Client: The target is the dual-action ribosomal maturation protein DarP, from Gammaproteobacteria.

Target sequence: MTDEIPESERPSKTAVKKEMQVLQQLGEKLVKLSNNELAKITIHDEHLIEALSTARKLTSREALRRQLQYIGKLMRGIDLTEIEAGLAKREEGQREQAQQFHRLELLRDELAETGIGAIEKALNVYPHGDRQRLRQLVMQIDKDAQAKKPPAAKRKLFQYLKELQAAKPAD

Starting minibinder: MNLDPQEKELLEAIKKAFDNGDEEEQKEAIEAFKEAMPSTREHVLFGLREEGYADVADKLIKELQ

Here is the predicted structure of the unmutated complex.
């Protein structure tokens, strides 16, 4: 006979509900992955593989909600170590990319608002940047705005800053 | 990010609507975004940020609230 678990260690009804909410959130993350991203995560449980495939094909939000509850139930009975590690690695990569895009947008917006006066700041960040190219883009942004044209130069400036970031030395 | 054809179509419609400044096109694009599946919405939002449309992405997130 196994000893009973001490009363202080028994999971409460609230703790079980919170566990299921966490599992449903993990399932949601898996369903939102692209096919390529999901393929990078090792999943051994055949029922979970099938349940994820079904969820990704659903077109009804109510059906998806029910399927996510089922996925959470399946995940309670399996080892989630590889799933959690794969999701964590992806989330860190996404966070780093989002921070990079945000920095590019802030610089673009400063160039658009301050104009030529912000070009030296941009060249401090990207010394390999072309000063004349930046000046032309900044001046064209003002022209587009005054003519009430679509912001083509502002979009081009963002793409140029992306090119500069991609060409930046690793250190 | 590689978007499937439906996702790319939605992304391009959103970009066009907001670049043109047409309120009716924007309303239609917002509704199409709101009707999309959660995975499609996440992929389109990332695509918008990747192409420098973070202001549009933020507006779309507000429309879901």
């Amino acid at each position: 006979m196994t000893d009973e678990i001490p009363e202080s260690e028994r999971p409460s009804k609230t703790a079980v509900k919170k566990e299921m909410q966490v599992l449903q959130q993990l399932g949601e993350k898996l369903v939102k992955l692209s096919n390529n991203e999901l393929a990078k995560i090792t999943i051994h449980d055949e029922h979970l593989i099938e349940a994820l495939s079904t969820a990704r094909k659903l077109t009804s939000r109510e059906a998806l909600r029910r399927q996510l509850q089922y996925i959470g139930k399946l995940m309670r009975g399996i080892d989630l170590t590889e799933i959690e590690a794969g999701l964590a690695k992806r989330e860190e990569g996404q966070r780093e990319q989002a921070q990079q895009f945000h920095r590019l947008e802030l610089l673009r917006d400063e160039l658009a608002e301050t104009g030529i006066g912000a070009i030296e700041k941009a060249l401090n960040v990207y010394p390999h940047g072309d000063r004349q190219r930046l000046r032309q883009l900044v001046m064209q942004i003002d022209k587009d705005a005054q003519a009430k044209k679509p912001p083509a130069a502002k979009r081009k400036l963002f793409q140029y800053l992306k090119e500069l970031q991609a060409a930046k030395p690793a250190d | 990010m590689n978007l499937d054809p439906q996702e790319k179509e939605l992304l391009e419609a959103i970009k066009k609507a907001f670049d043109n400044g047409d309120e009716e096109e924007q309303k239609e694009a917002i509704e199409a975004f709101k009707e999309a599946m959660p995975s499609t919405r996440e992929h389109v939002l990332f695509g918008l940020r990747e192409e420098g449309y973070a202001d549009v992405a933020d507006k779309l997130i507000k429309e879901l609230q």

Consultant: All the structures and outcomes here are model-based predictions, untested by experiment.

Client: The first mutant is Asn2Glu/Phe18Tyr, at binder loop and first-helix positions with no steady target contact. Would it bind better or worse than our baseline, the starting design?

Consultant: Neither; it is predicted to bind about the same, so the baseline stays. Glu2 grazes the target's Ser34 and Asn36, and Tyr18 its Pro150, probably too lightly to matter.

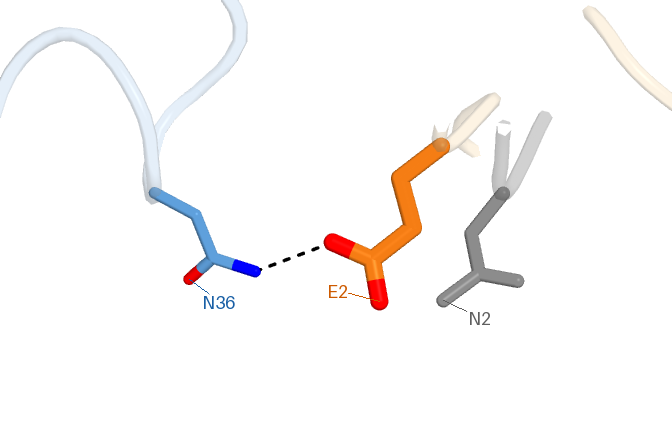
Asn2Glu beside target Asn36, with the old side chain gray, the new one orange and target residues blue. The close-ups each come from a single predicted structure, whose polar contacts are dashed; the text counts only contacts that most of the models share.

Client: The binder's Asp19 forms a salt bridge with target Arg155, and its loop residue Ala36 makes a backbone hydrogen bond to target Arg61. True or false: Asp19Ser/Ala36Ser would favor binding.

Consultant: False; it is predicted to disfavor binding, and no reliable pose emerges. Serine cannot supply the charge that pairs with Arg155, a plausible cause, though either mutation could contribute.

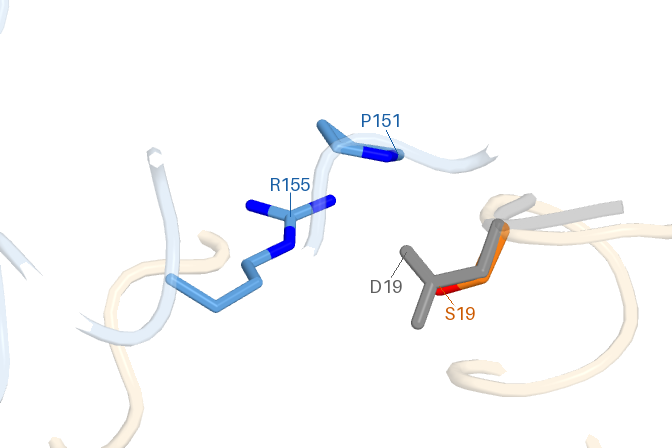
Asp19Ser overlaid on the baseline pose, with target Pro151 and Arg155.

Client: In the binder, Ala17 has no steady contact, while Glu51 brushes target Phe158 and Gln159. Is it true that Ala17Val/Glu51Met and the baseline bind about equally?

Consultant: No, the mutant is expected to bind worse, and its placement is uncertain. Such sparse original contacts don't explain the loss.

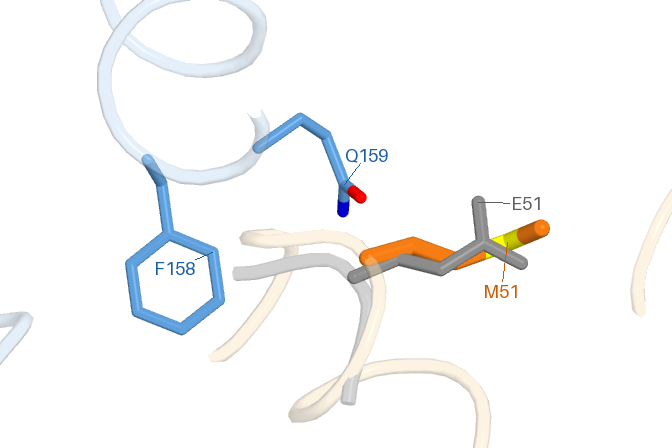
Glu51Met with target Phe158 and Gln159.

Client: The binder's Lys34 makes a backbone hydrogen bond to target Arg61, and its Glu42 rests against target Lys32. We are deciding what to keep, so should Lys34Arg/Glu42Ser bind worse?

Consultant: Yes, the prediction is worse, without a dependable pose. Serine may be a poor replacement for a long, acidic side chain beside lysine, but its effect isn't isolated.

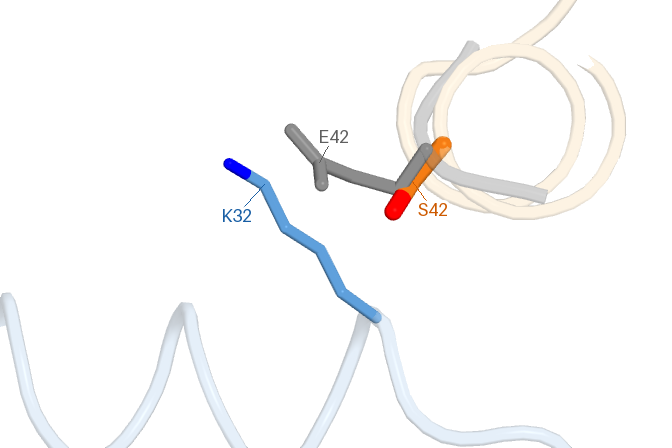
Glu42Ser with target Lys32.

Client: On the binder's third helix, Ser39 touches target Lys32, while Glu50 lies against target Phe101 and makes a backbone hydrogen bond to target Lys162. If we swap in Ser39Ala/Glu50Arg, does the binder hold on differently?

Consultant: Yes, it is predicted to hold on better, and becomes the baseline. Both positions keep their partners, so the contacts don't explain the gain. Alanine may favor the helix, or arginine may suit the aromatic ring of Phe101 better than glutamate does.

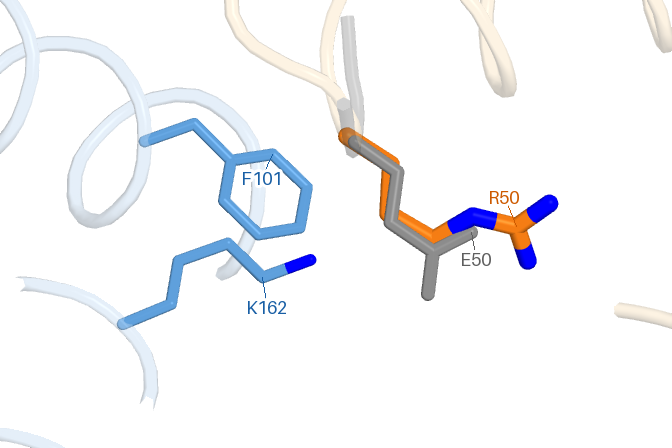
Glu50Arg with target Phe101 and Lys162.

Client: The binder's Glu7 has no steady contact, and its Arg41 sits near the like charge of target Arg61. Would Glu7Gln/Arg41Gln bind better or worse?

Consultant: Better, by prediction, and both mutations carry forward. Gln7 still has no steady partner, Gln41 skims Arg61, and binder His43 now meets target Ser34. Relief of repulsion between the arginines is the likeliest reason, although the mutations come together.

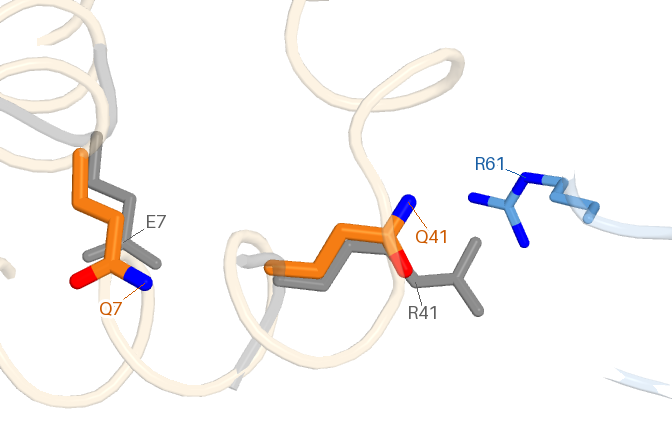
Arg41Gln and Glu7Gln with target Arg61.

Client: The binder's Glu51 brushes target Phe158 and Gln159, and the backbone of its loop residue Gly52 hydrogen-bonds to target Arg108 and Arg155. True or false: Glu51Val/Gly52Met would favor binding.

Consultant: False; computed binding is far worse, with no trustworthy pose. Glycine allows backbone angles that other residues resist, so methionine may distort this turn. Valine could also unsettle the end of the preceding helix.

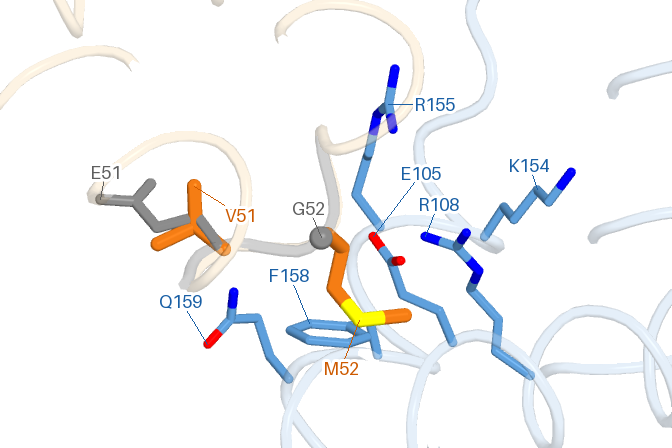
Gly52Met and Glu51Val overlaid on the baseline pose, with target Arg108, Arg155, Phe158 and Gln159.

Client: The binder's loop residue Met37 nestles against target Thr59, Ser60, Arg61 and Leu64, while its Arg50 contacts target Phe101 and Lys162. Suppose I claim that Met37Glu/Arg50Glu and the baseline bind about equally.

Consultant: The predictions disagree: it binds far worse and cannot be placed reliably. Position 50 merely regains its starting residue, so I suspect the added cost of putting a charge where methionine makes nonpolar contact. Both may contribute.

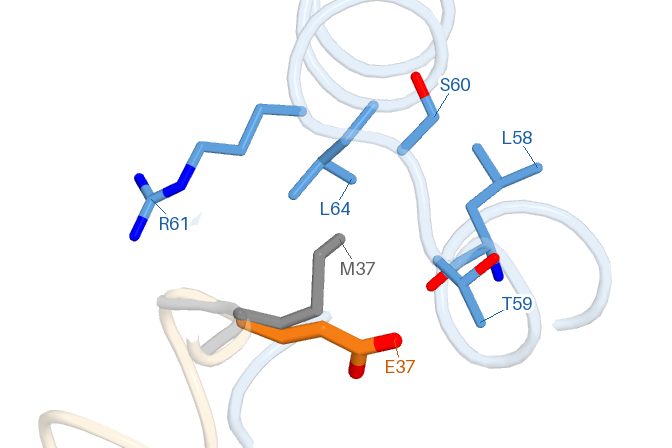
Met37Glu overlaid on the baseline pose, with target Leu58, Thr59, Ser60, Arg61 and Leu64.

Client: Met37Phe/Pro38Ile changes that methionine and the proline opening the binder's third helix, both touching target Leu64. Should it bind worse than the baseline?

Consultant: Yes, far worse in the model. The pose shifts: Phe37 meets target Lys57 and Thr59, while Ile38 lies along the same loop and bonds to target Leu58, backbone to backbone. The binder loses Ala36's bond to target Arg61 and Glu42's salt bridge to target Lys32. The bulkier pair seems to displace it, and the new contacts apparently cannot compensate.

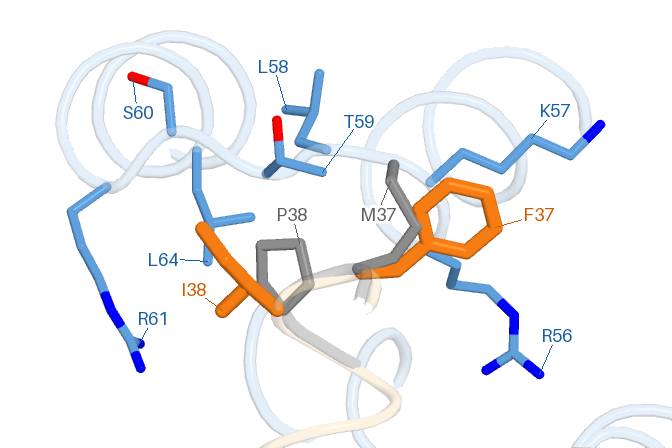
Pro38Ile and Met37Phe, binders superimposed, with target Arg56 through Arg61 and Leu64.

Client: The binder's Asp19 pairs with target Arg155, and its Glu42 now pairs with target Lys32 and Arg90. Does swapping in Asp19Tyr/Glu42Tyr change its hold?

Consultant: Yes, its predicted hold is far weaker, with no clear pose. Bulky, neutral tyrosines cannot form those salt bridges, which probably accounts for the drop.

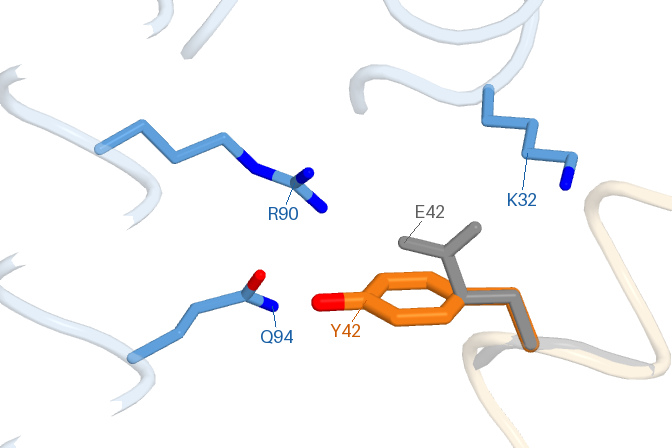
Glu42Tyr overlaid on the baseline pose, with target Lys32, Arg90 and Gln94.

Client: Asp19Glu/Met37Gly alters the partner of target Arg155 and the methionine beside target Thr59 and Leu64. Would it bind better or worse?

Consultant: Far worse is the prediction, and the pose is unresolved. Glutamate keeps the charge, whereas glycine removes the whole side chain and loosens the loop. That makes Met37Gly my main suspect, though the longer acid may also fit poorly.

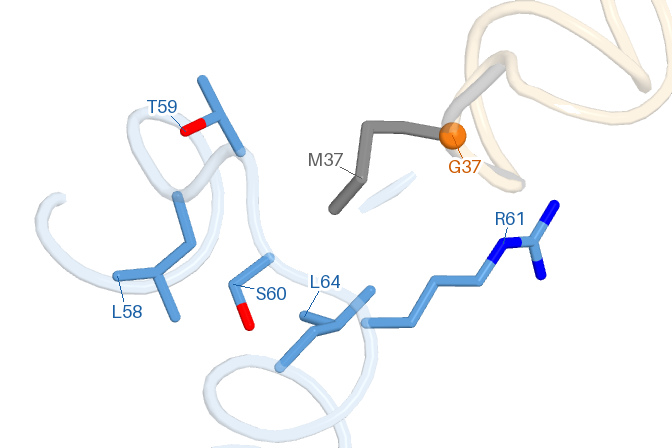
Met37Gly overlaid on the baseline pose, with target Leu58, Thr59, Ser60, Arg61 and Leu64.

Client: The binder's Ala39 rests on target Lys32, and its Arg50 on target Phe101. True or false: Ala39Glu/Arg50Phe would favor binding.

Consultant: False; modelled binding falls sharply, leaving no credible pose. An acid near lysine and a ring near phenylalanine sound attractive, so the contacts offer no clear explanation. Position 39 may have room only for something small.

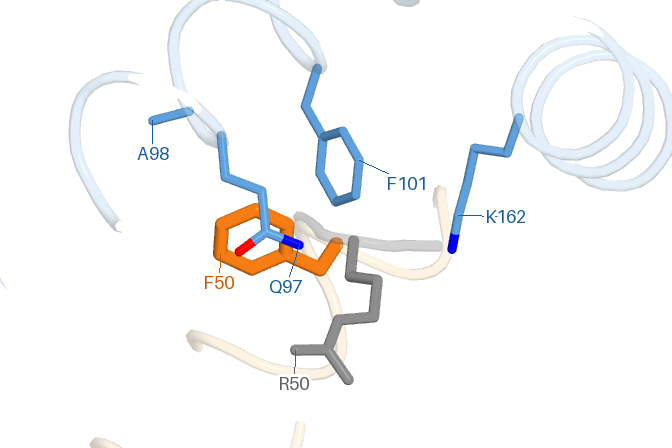
Arg50Phe with target Gln97, Ala98, Phe101 and Lys162.

Client: The binder's Asn2 grazes target Ser34 and Asn36, as its Glu51 does target Phe158 and Gln159. Is it true that Asn2Asp/Glu51Arg binds about as well as the baseline?

Consultant: No, it is expected to bind far worse, with no settled placement. Those light contacts don't account for it, but reversing the charge at position 51 might bring repulsion from this basic stretch of the target.

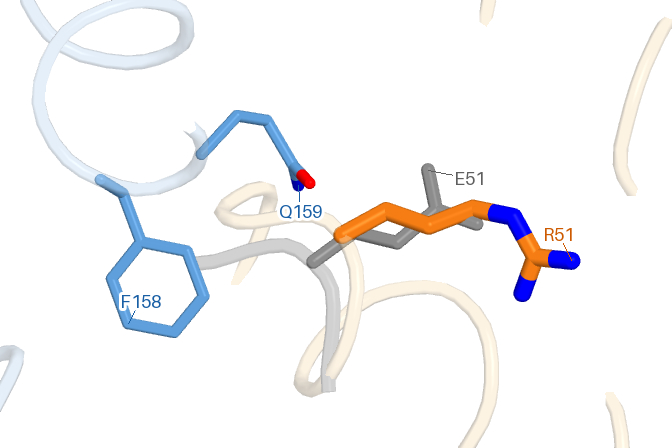
Glu51Arg with target Phe158 and Gln159.

Client: The binder's Asp19 pairs with target Arg155, and its third-helix Phe46 lies against target Gln94, Gln97 and Phe101. In choosing what to keep, should we expect Asp19Ser/Phe46Leu to bind worse?

Consultant: Yes, far worse by prediction. Ser19 makes only a hydrogen bond to Arg155, and Leu46 scarcely reaches target Arg90 and Gln94. The binder also loses Glu42's salt bridge to target Lys32 and Gly52's bond to Arg155. Removing both charge and ring probably loosens the wider interface.

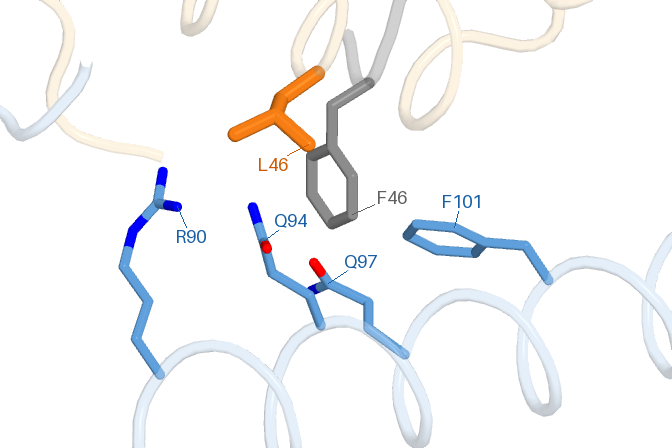
Phe46Leu with target Arg90, Gln94, Gln97 and Phe101.

Client: The binder's Ala36 bonds through its backbone to target Arg61, and its Pro38 touches target Leu64. With Ala36Asp/Pro38Gln, does it hold on differently?

Consultant: Yes, its computed hold weakens. The pose moves, with Asp36 only skimming Arg61 and Gln38 hydrogen-bonding to target Gln25. Despite new contacts elsewhere, binder Met37 leaves target Thr59 and Ser60. Proline's rigidity may help position that methionine.

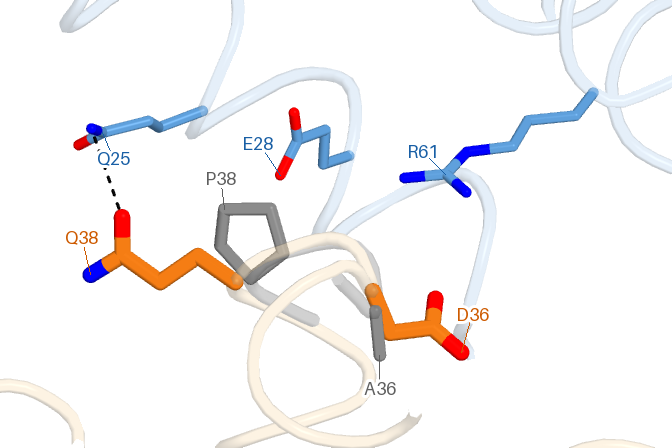
Pro38Gln and Ala36Asp, binders superimposed, with target Gln25, Glu28 and Arg61.

Client: The binder's Asn2 lightly touches target Ser34 and Asn36, and its fourth-helix Ala54 makes a backbone hydrogen bond to target Glu105. Would Asn2Glu/Ala54Gly bind better or worse?

Consultant: It is predicted to bind better, and becomes the baseline. Glu2 hydrogen-bonds to Asn36, and Gly54 keeps the Glu105 bond. Binder Asp19 gains contact with target Pro151, and binder Tyr53 a hydrogen bond to target Arg155. Since Asn2Glu makes little difference alongside Phe18Tyr, glycine may be helping the adjacent loop settle, but neither mutation appears alone.

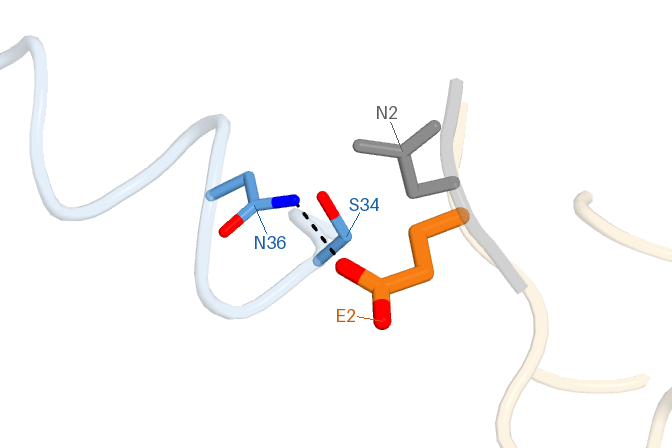
Asn2Glu with target Ser34 and Asn36.

Client: Which design is best overall?

Consultant: This one, carrying Asn2Glu/Glu7Gln/Ser39Ala/Arg41Gln/Glu50Arg/Ala54Gly. It is predicted to bind far better than the start, with a confidently modelled interface.

Its sequence: MELDPQQKELLEAIKKAFDNGDEEEQKEAIEAFKEAMPATQEHVLFGLRREGYGDVADKLIKELQ

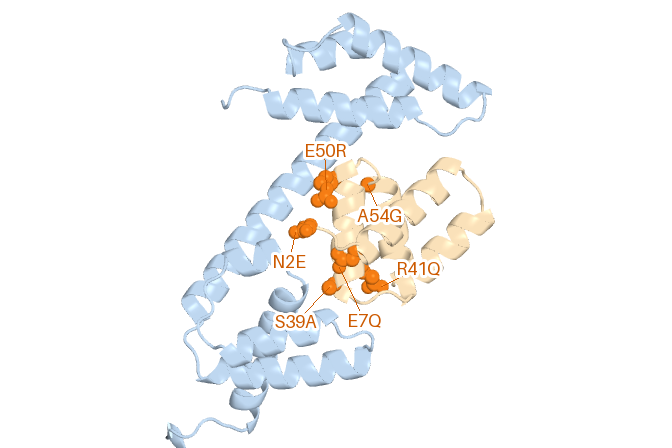
The final complex, with the target pale blue, the binder pale orange and side chains that differ from the start as orange spheres.

Client: What does this target want from a binder?

Consultant: The predictions favor acids facing its basic residues: Asp19 for target Arg155, and Glu42 for target Lys32 and Arg90. They favor flexible, nonpolar Met37 and rigid Pro38 around target Leu64, and aromatic Phe46 with long Arg50 against target Phe101. Small Ala39 and hydrogen-bonding His43 suit target Lys32, and neutral Gln41 suits the space near target Arg61. The binder's Gly52, Tyr53 and Gly54 present backbone bonds to target Glu105, Arg108 and Arg155.

They disfavor removing those acids, shrinking Phe46, replacing Met37 or Pro38, or enlarging positions 39 and 52. Every mutant replacing Glu51 also fares worse, despite its light contacts. Because the mutations all come in pairs, each single-position preference remains an inference.